# A Nanobody Against the Helices of a Bacterial PIN Domain

How does a binder hold a surface that is part charge and part grease? On this bacterial PIN domain protein, the site was mostly helical, with a lysine and acidic side chains lying close to leucines, isoleucines and glycines. Charged groups give up water reluctantly, whereas hydrocarbon shelters readily from it, and a nanobody had to accommodate both.

The target sequence was: MKILVDANIALDVLLQRQSFYVSATKVLGLSKGGIELFISASTITDIYYIVRRGLKSKETAIALLKNLLTSVDIAAVTGSEIRQAIDLEWSDFEDAVQYATGENIAVDYIVTRNTSDYTSAALPVVTPDELLGIIISNA

The starting nanobody was: EVQLVESGGGLVQAGGSLRLFCAASGFTIRDYVTAWLRQAPGKRREWVALINPDDSISYADSVKDRFTISRDNAKNTVSLQMNSLKPEDTAIYFCAREESPGNALWGQGTQVTVSS

Co-folded model of the target and the binder:
């Protein structure tokens, strides 16, 4: 099973965001059960920026990214994904890039807190709890 | 030693209500993600509701606003209140706890039958 993880799921863990931390931590923990987790390369740069600003330390931001990457792999974002995203003409271009990335590596799910951001997606888009429910149901 | 036991299943008419219970032994139920799942005849098993250790709750769309999951930490139980039951809700209902990533501890299941 391959899963593309949205930036906010990673940020919920790295920034210990109240109300979201437990579910997001369970999602990232799925890697220990043989589930392949991916974050797109463009999302990794966004995570760095947000964490560095939030914690006011680039050393801490790098350390947290290194730890994140023990649980997730980086999905490439190339000219191919950008061209596909342009052709999709979604109102949110960054979401279209994430969708194209997920399609090109054949993910089974995209996990995000805001599934409405992907209403035009053919790929299944689920919340952390929906994903956990699906994983439990298949166990 | 570590066990989940479901109870409260039965026969009920459409529009009726039923309450299911999941009793945990050998562990503290509050420390885990606990889910209710169901399997109808000839269908794959599907999750219907879950409760997290931080008390956050999620429902599948098909049962939202009709089913309520709750946890009683003192009794070490999770329950599922099912209202406005439909024939489509007929299934074996399972309580499950996460075990390790990608694994779960299952109960034996309890049959719920909703007649039209």
């Amino acid at each position: 099973m391959k899963i593309l993880v949205d930036a906010n799921i990673a940020l919920d863990v790295l920034l210990q965001r109240q109300s979201f931390y437990v579910s997001a931590t369970k999602v990232l923990g799925l890697s220990k059960g043989g589930i392949e987790l991916f974050i797109s390369a463009s999302t990794i740069t966004d995570i760095y920026y947000i964490v560095r600003r939030g914690l006011k330390s680039k050393e801490t931001a790098i350390a947290l990214l290194k730890n994140l990457l023990t649980s997730v792999d980086i999905a490439a974002v190339t000219g191919s994904e950008i061209r596909q995203a342009i052709d999709l003409e979604w109102s949110d271009f960054e979401d279209a890039v994430q969708y194209a990335t997920g399609e090109n590596i054949a993910v089974d799910y995209i996990v995000t807190r805001n599934t409405s951001d992907y209403t035009s997606a053919a790929l299944p888009v689920v919340t952390p709890d929906e994903l956990l429910g699906i994983i439990i149901s298949n166990a | 030693e570590v066990q989940l036991v479901e109870s409260g299943g039965g026969l009920v008419q459409a529009g009726g209500s039923l309450r299911l219970f999941c009793a945990a032994s050998g562990f503290t139920i509050r420390d885990y993600v606990t889910a209710w799942l169901r399997q109808a005849p000839g269908k794959r098993r599907e999750w219907v509701a879950l409760i997290n250790p931080d008390d956050s709750i999620s429902y599948a769309d098909s049962v939202k606003d009709r089913f309520t999951i709750s946890r009683d930490n003192a009794k070490n139980t999770v329950s599922l209140q099912m209202n406005s039951l439909k024939p489509e809700d007929t299934a074996i209902y399972f309580c499950a706890r996460e075990e390790s990533p990608g694994n779960a501890l299952w109960g034996q299941g309890t049959q719920v039958t909703v007649s039209s």

Every structure and binding outcome here came from computation, and none from experiment. Nanobody residues were numbered sequentially along the chain. Each variant was built on the best design so far, the reference, and compared with it.

## CDR3 and CDR1

We began with E98Y. The binder's Glu98, in CDR3, had packed against the target's Lys26 and formed a salt bridge with it. Predicted binding under this edit improved, and the variant became the reference. Tyr98 lay against the target's Leu132 and Ile136, while the binder's Val33 reached Leu132 and its Asn52 hydrogen-bonded to Lys26. Covering hydrophobic surface was probably worth more than the lost ion pair.

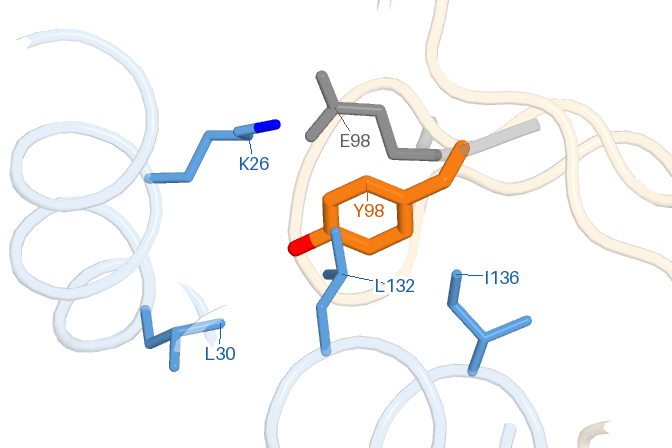
E98Y is shown with target Lys26, Leu30, Leu132 and Ile136, with the old side chain gray, the new one orange and target residues blue. Dashes in these pictures mark polar contacts in a single prediction; the description keeps to bonds found in a majority of the models.

Next came T34I, at a CDR1 threonine with no lasting target contact. When it was introduced, the modelled complex was about as tight as before, so the reference stood. Ile34 made no lasting contact either, suggesting that this side chain lay outside the interface.

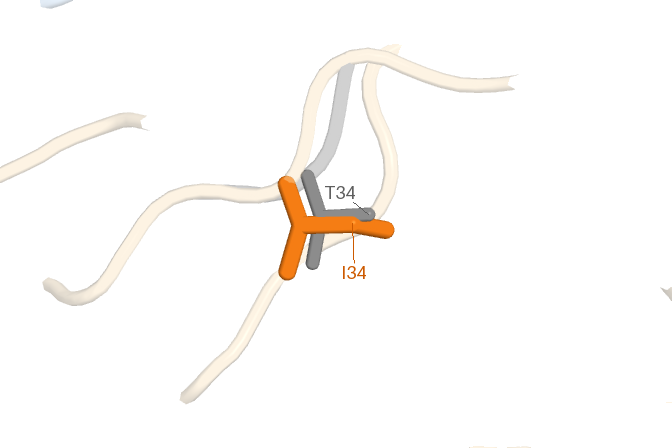
T34I is shown, with no target residue near enough to draw.

A35V+P101F changed the binder's Ala35, which grazed the target's Ile136, and its Pro101, which rested on Leu30 and Gly33. Introducing the pair left predicted binding essentially unchanged, and neither edit was kept. Val35 packed against Ile136 and Phe101 against the target's Gly29 and Lys32, but the binder's Asn52 lost its bond to Lys26. Gains and losses may have cancelled.

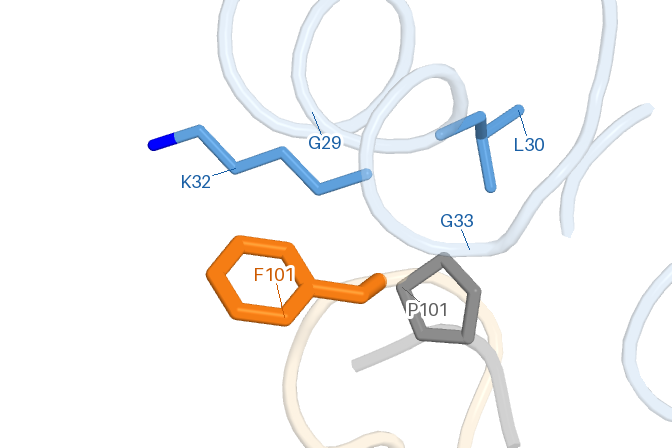
P101F is shown with target Gly29, Leu30, Lys32 and Gly33.

Y98L replaced the tyrosine lying on the target's Leu132 and Ile136. This variant's computed binding fell far short of the reference, which stayed. Leu98 retained only Ile136, and the binder's Val33 also lost Leu132. Hydrophobicity alone was apparently insufficient, and the shape of the side chain seemed to matter.

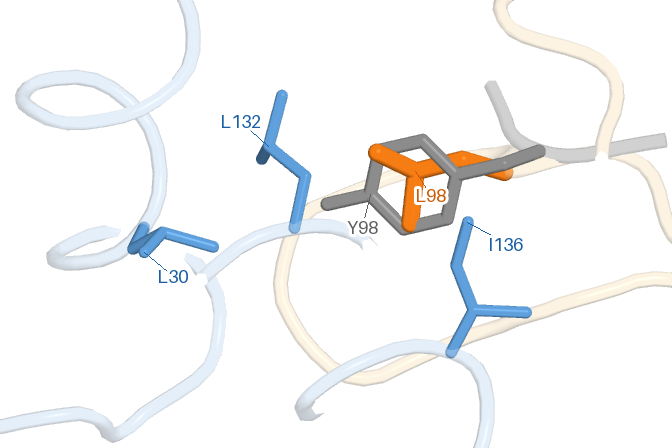
Y98L is shown with target Leu30, Leu132 and Ile136.

## CDR2 and the polar edge

P53E+D54E altered two CDR2 residues: Pro53 had no persistent contact, and Asp54 only brushed the target's Val22. Predicted affinity went up, and both edits entered the reference. Glu53 formed a salt bridge with the target's Lys26, and Glu54 packed against Val22. Hydrogen bonds shifted too: the binder's Asn52 traded Lys26 and Asp129 for Ser23, and its Ser56 picked up Asp129. Giving the lysine an acidic partner again was a plausible benefit, although neither edit was tested alone.

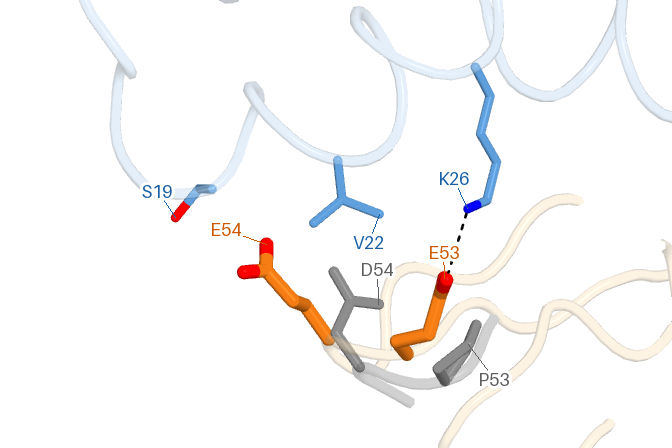
P53E+D54E is shown with target Ser19, Val22 and Lys26.

## Around Leu132 and Ile136

Y98M again replaced the ring that covered the target's Leu132 and Ile136. Binding under this edit was predicted to be impaired, so Tyr98 remained. Methionine reached both residues, but the binder's Val33 lost Leu132 and its Pro101 lost the target's Gly33. Perhaps a flexible chain supported the neighbouring contacts less well than a rigid ring.

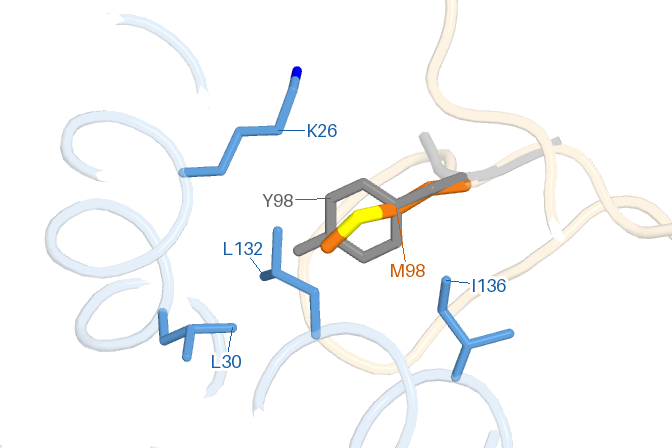
Y98M is shown with target Lys26, Leu30, Leu132 and Ile136.

V33F enlarged the CDR1 valine that touched the target's Lys26 and Leu132. With it, the modelled complex was tighter, and this became the reference. Phe33 extended across Asp129, Leu132 and Ile136. The binder's Leu50 gained the target's Gly33-like small neighbour on the other helix, Gly133, and its Asn52 regained a hydrogen bond to Asp129, though its Glu54 left Val22. The ring likely filled space that valine could not, sharing the hydrophobic patch with Tyr98.

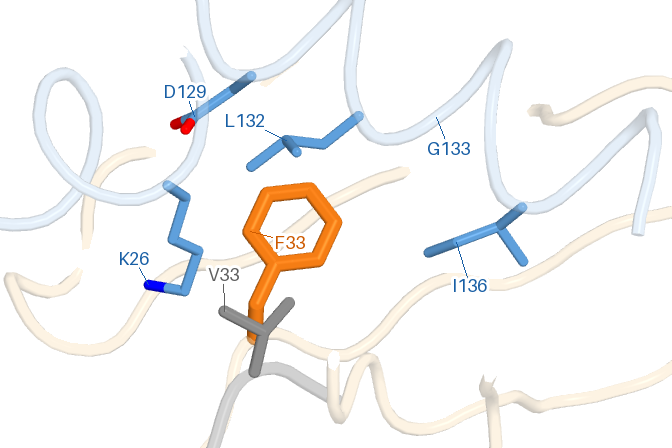
V33F is shown with target Lys26, Asp129, Leu132, Gly133 and Ile136.

F33V+Y98I exchanged both rings for branched side chains. Phe33 had covered the target's Asp129, Leu132 and Ile136, and Tyr98 its Lys26, Leu132 and Ile136. Introducing these edits greatly weakened predicted binding, and both were dropped. Ile98 still met Leu132 and Ile136, but Val33 merely skimmed Lys26. Undoing V33F presumably explained some of the loss, while isoleucine's share could not be separated.

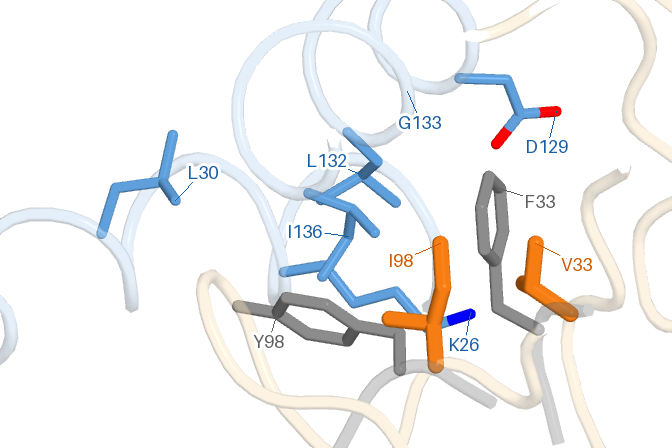
F33V+Y98I is shown with target Lys26, Leu30, Asp129, Leu132, Gly133 and Ile136.

## The CDR3 rim

P101Q put a polar side chain where the binder's proline touched the target's Leu30 and Gly33. This variant's predicted binding paralleled that of the reference, which was retained. Gln101 lay against the target's Lys32 instead, and the binder's Ala104 reached Ile136. Together with the earlier phenylalanine, this suggested a tolerant position.

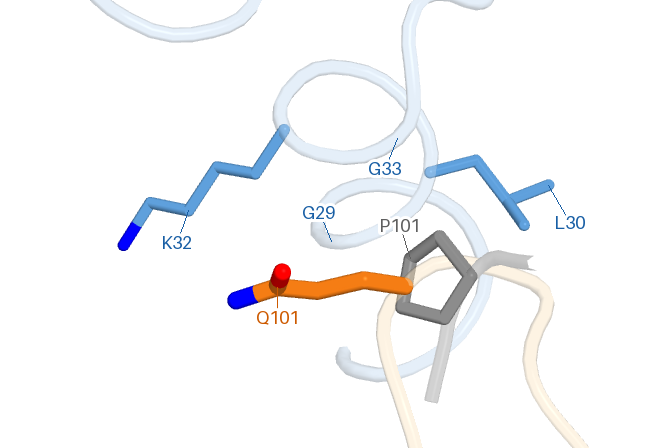
P101Q is shown with target Gly29, Leu30, Lys32 and Gly33.

## Facing Asp129 and Gly133

L50G removed the CDR2 side chain that packed against the target's Asp129 and Gly133. Predicted affinity went down, and the edit was discarded. Gly50 held no steady contact, and the binder's Trp47 lost both its packing on Ile134 and a backbone hydrogen bond to Ser137. A helical glycine leaves room for a partner to approach closely, and leucine probably occupied that room.

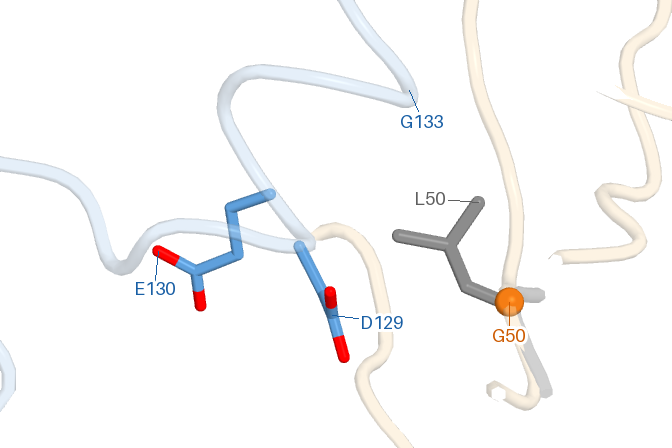
L50G is shown with target Asp129, Glu130 and Gly133.

L50R offered a positive charge in place of the same leucine, beside the target's Asp129 and Gly133. Binding under this edit was predicted to be severely impaired, so Leu50 stayed. No reliable pose emerged, leaving no contacts to interpret. Despite the nearby acids, arginine may have been too long or too costly to bury.

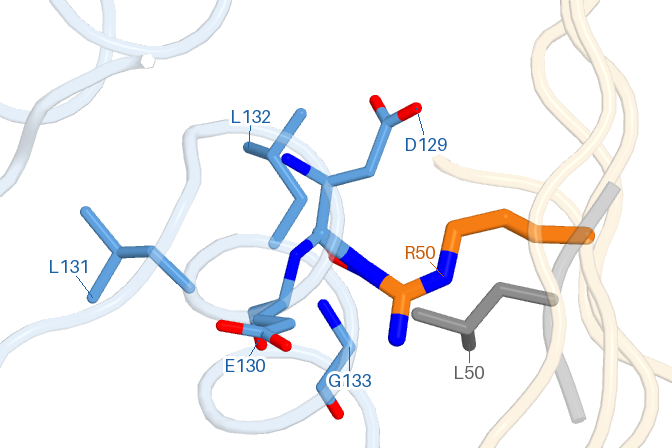
L50R is shown with target Asp129, Glu130, Leu131, Leu132 and Gly133.

## Across the CDR loops

S58W+Y98F changed the binder's Ser58, in marginal contact with the target's Asp129, and its Tyr98, which lay on Lys26, Leu132 and Ile136. With both introduced, the complex was predicted to be far weaker, and the reference held. The binder could not be placed with confidence. Tryptophan might have crowded the interface, or the tyrosine hydroxyl might have mattered; this pair could not tell us which.

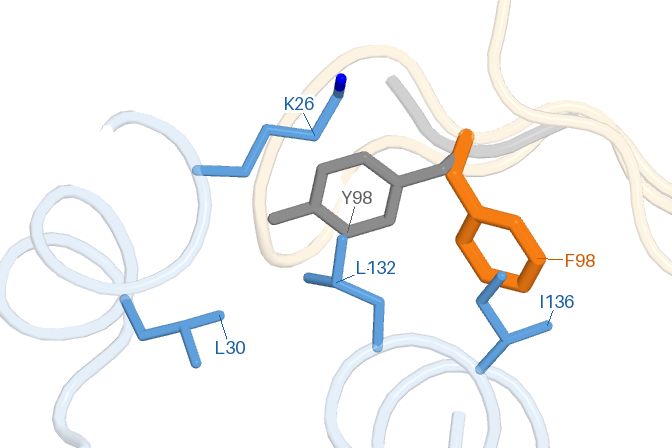
Y98F is shown with target Lys26, Leu30, Leu132 and Ile136, the variant laid onto the earlier design's pose.

F33R+E53V replaced the ring on the target's Asp129, Leu132 and Ile136, along with the glutamate paired with its Lys26. Introducing them sharply weakened computed binding, and neither was adopted. Here too the pose was uncertain. Placing a charge by the hydrophobic patch and removing a salt bridge could each have contributed.

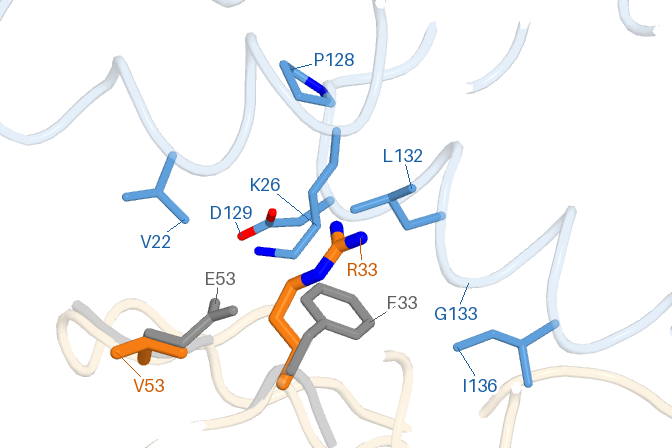
F33R+E53V is shown with target Val22, Lys26, Pro128, Asp129, Leu132, Gly133 and Ile136, the variant laid onto the earlier design's pose.

L50A+Y98G trimmed Leu50, which met the target's Asp129 and Gly133, and Tyr98, which met its Lys26, Leu132 and Ile136. This variant underperformed the reference in predicted binding and was set aside. Ala50 had no stable contact and Gly98 scarcely reached Ile136, although the binder's Phe33 gained Gly133 and its Ala104 gained Ile136. Lost packing was the likely cost, but the contacts did not explain why the drop was milder than with Y98L on an earlier reference.

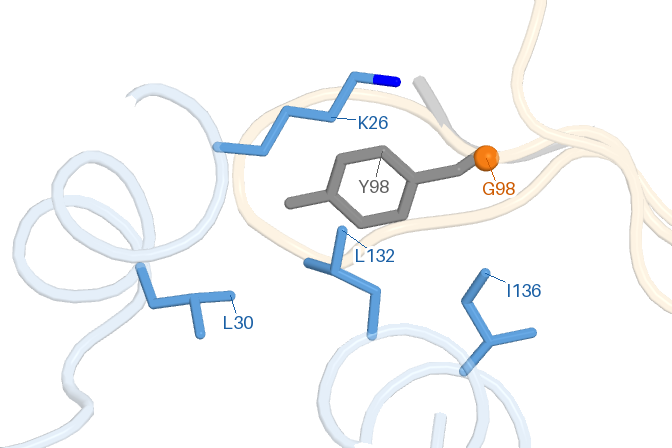
Y98G is shown with target Lys26, Leu30, Leu132 and Ile136.

F33Y added a hydroxyl to the ring lying on the target's Asp129, Leu132 and Ile136. Predicted affinity dropped steeply, so Phe33 remained. Tyr33 hydrogen-bonded to the target's Ser23 and Asp129 and packed on Lys26, Asp129 and Leu132, but no longer on Ile136. The binder's Asn52 lost its hold on Asp129. The hydroxyl seemingly drew the ring toward polar partners and displaced an existing interaction, so new hydrogen bonds brought no net benefit.

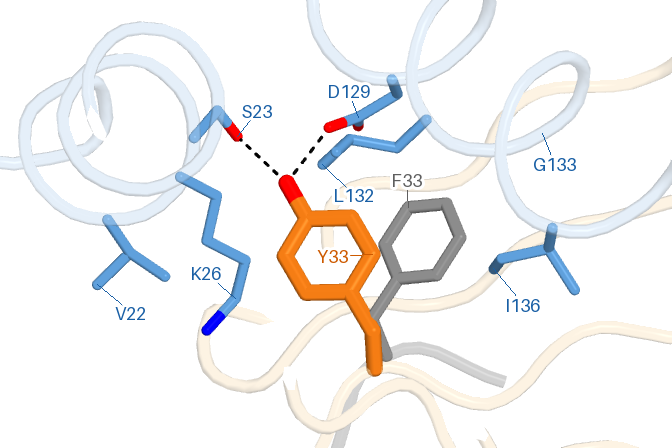
F33Y is shown with target Val22, Ser23, Lys26, Asp129, Leu132, Gly133 and Ile136.

## What this target asked of a binder

The best design carried V33F+P53E+D54E+E98Y. It had a confidently modelled interface and was predicted to bind far better than the starting nanobody.

Its sequence was: EVQLVESGGGLVQAGGSLRLFCAASGFTIRDYFTAWLRQAPGKRREWVALINEEDSISYADSVKDRFTISRDNAKNTVSLQMNSLKPEDTAIYFCARYESPGNALWGQGTQVTVSS

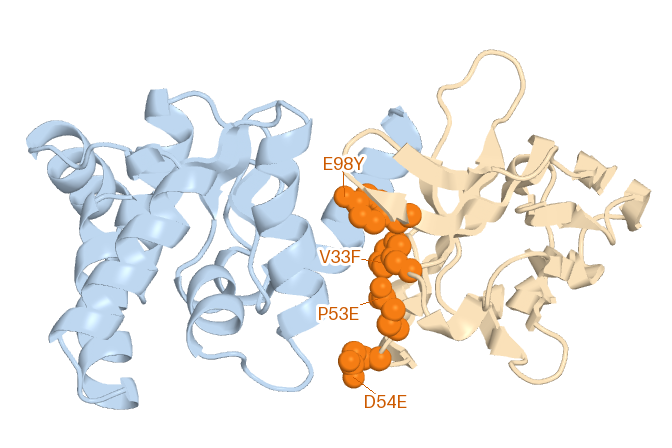
The whole final complex is shown with the target pale blue, the binder pale orange and side chains differing from the start as orange spheres.

The predictions favored aromatic cover for the target's Leu132 and Ile136, supplied by the binder's Phe33 and Tyr98, with Leu50 fitted against the target's Gly133. At the polar edge, the favored design paired its Glu53 with Lys26 and its Asn52 with Asp129; Glu54 came along without a lasting contact.

The framework also carried the interface, though these positions were never varied. The binder's Leu37 and Trp106 packed on Ile136, its Trp47 lay along Glu130, Gly133 and Ile134, and its Arg45 hydrogen-bonded to the backbone of Ser137 and Ala139. Binder positions 34, 35 and 101 tolerated the edits tried without a predicted gain.

The predictions argued against leucine or methionine at binder position 98, glycine or arginine at 50, and tyrosine at 33. They favored close nonpolar packing at the centre, with charge matched at the edge.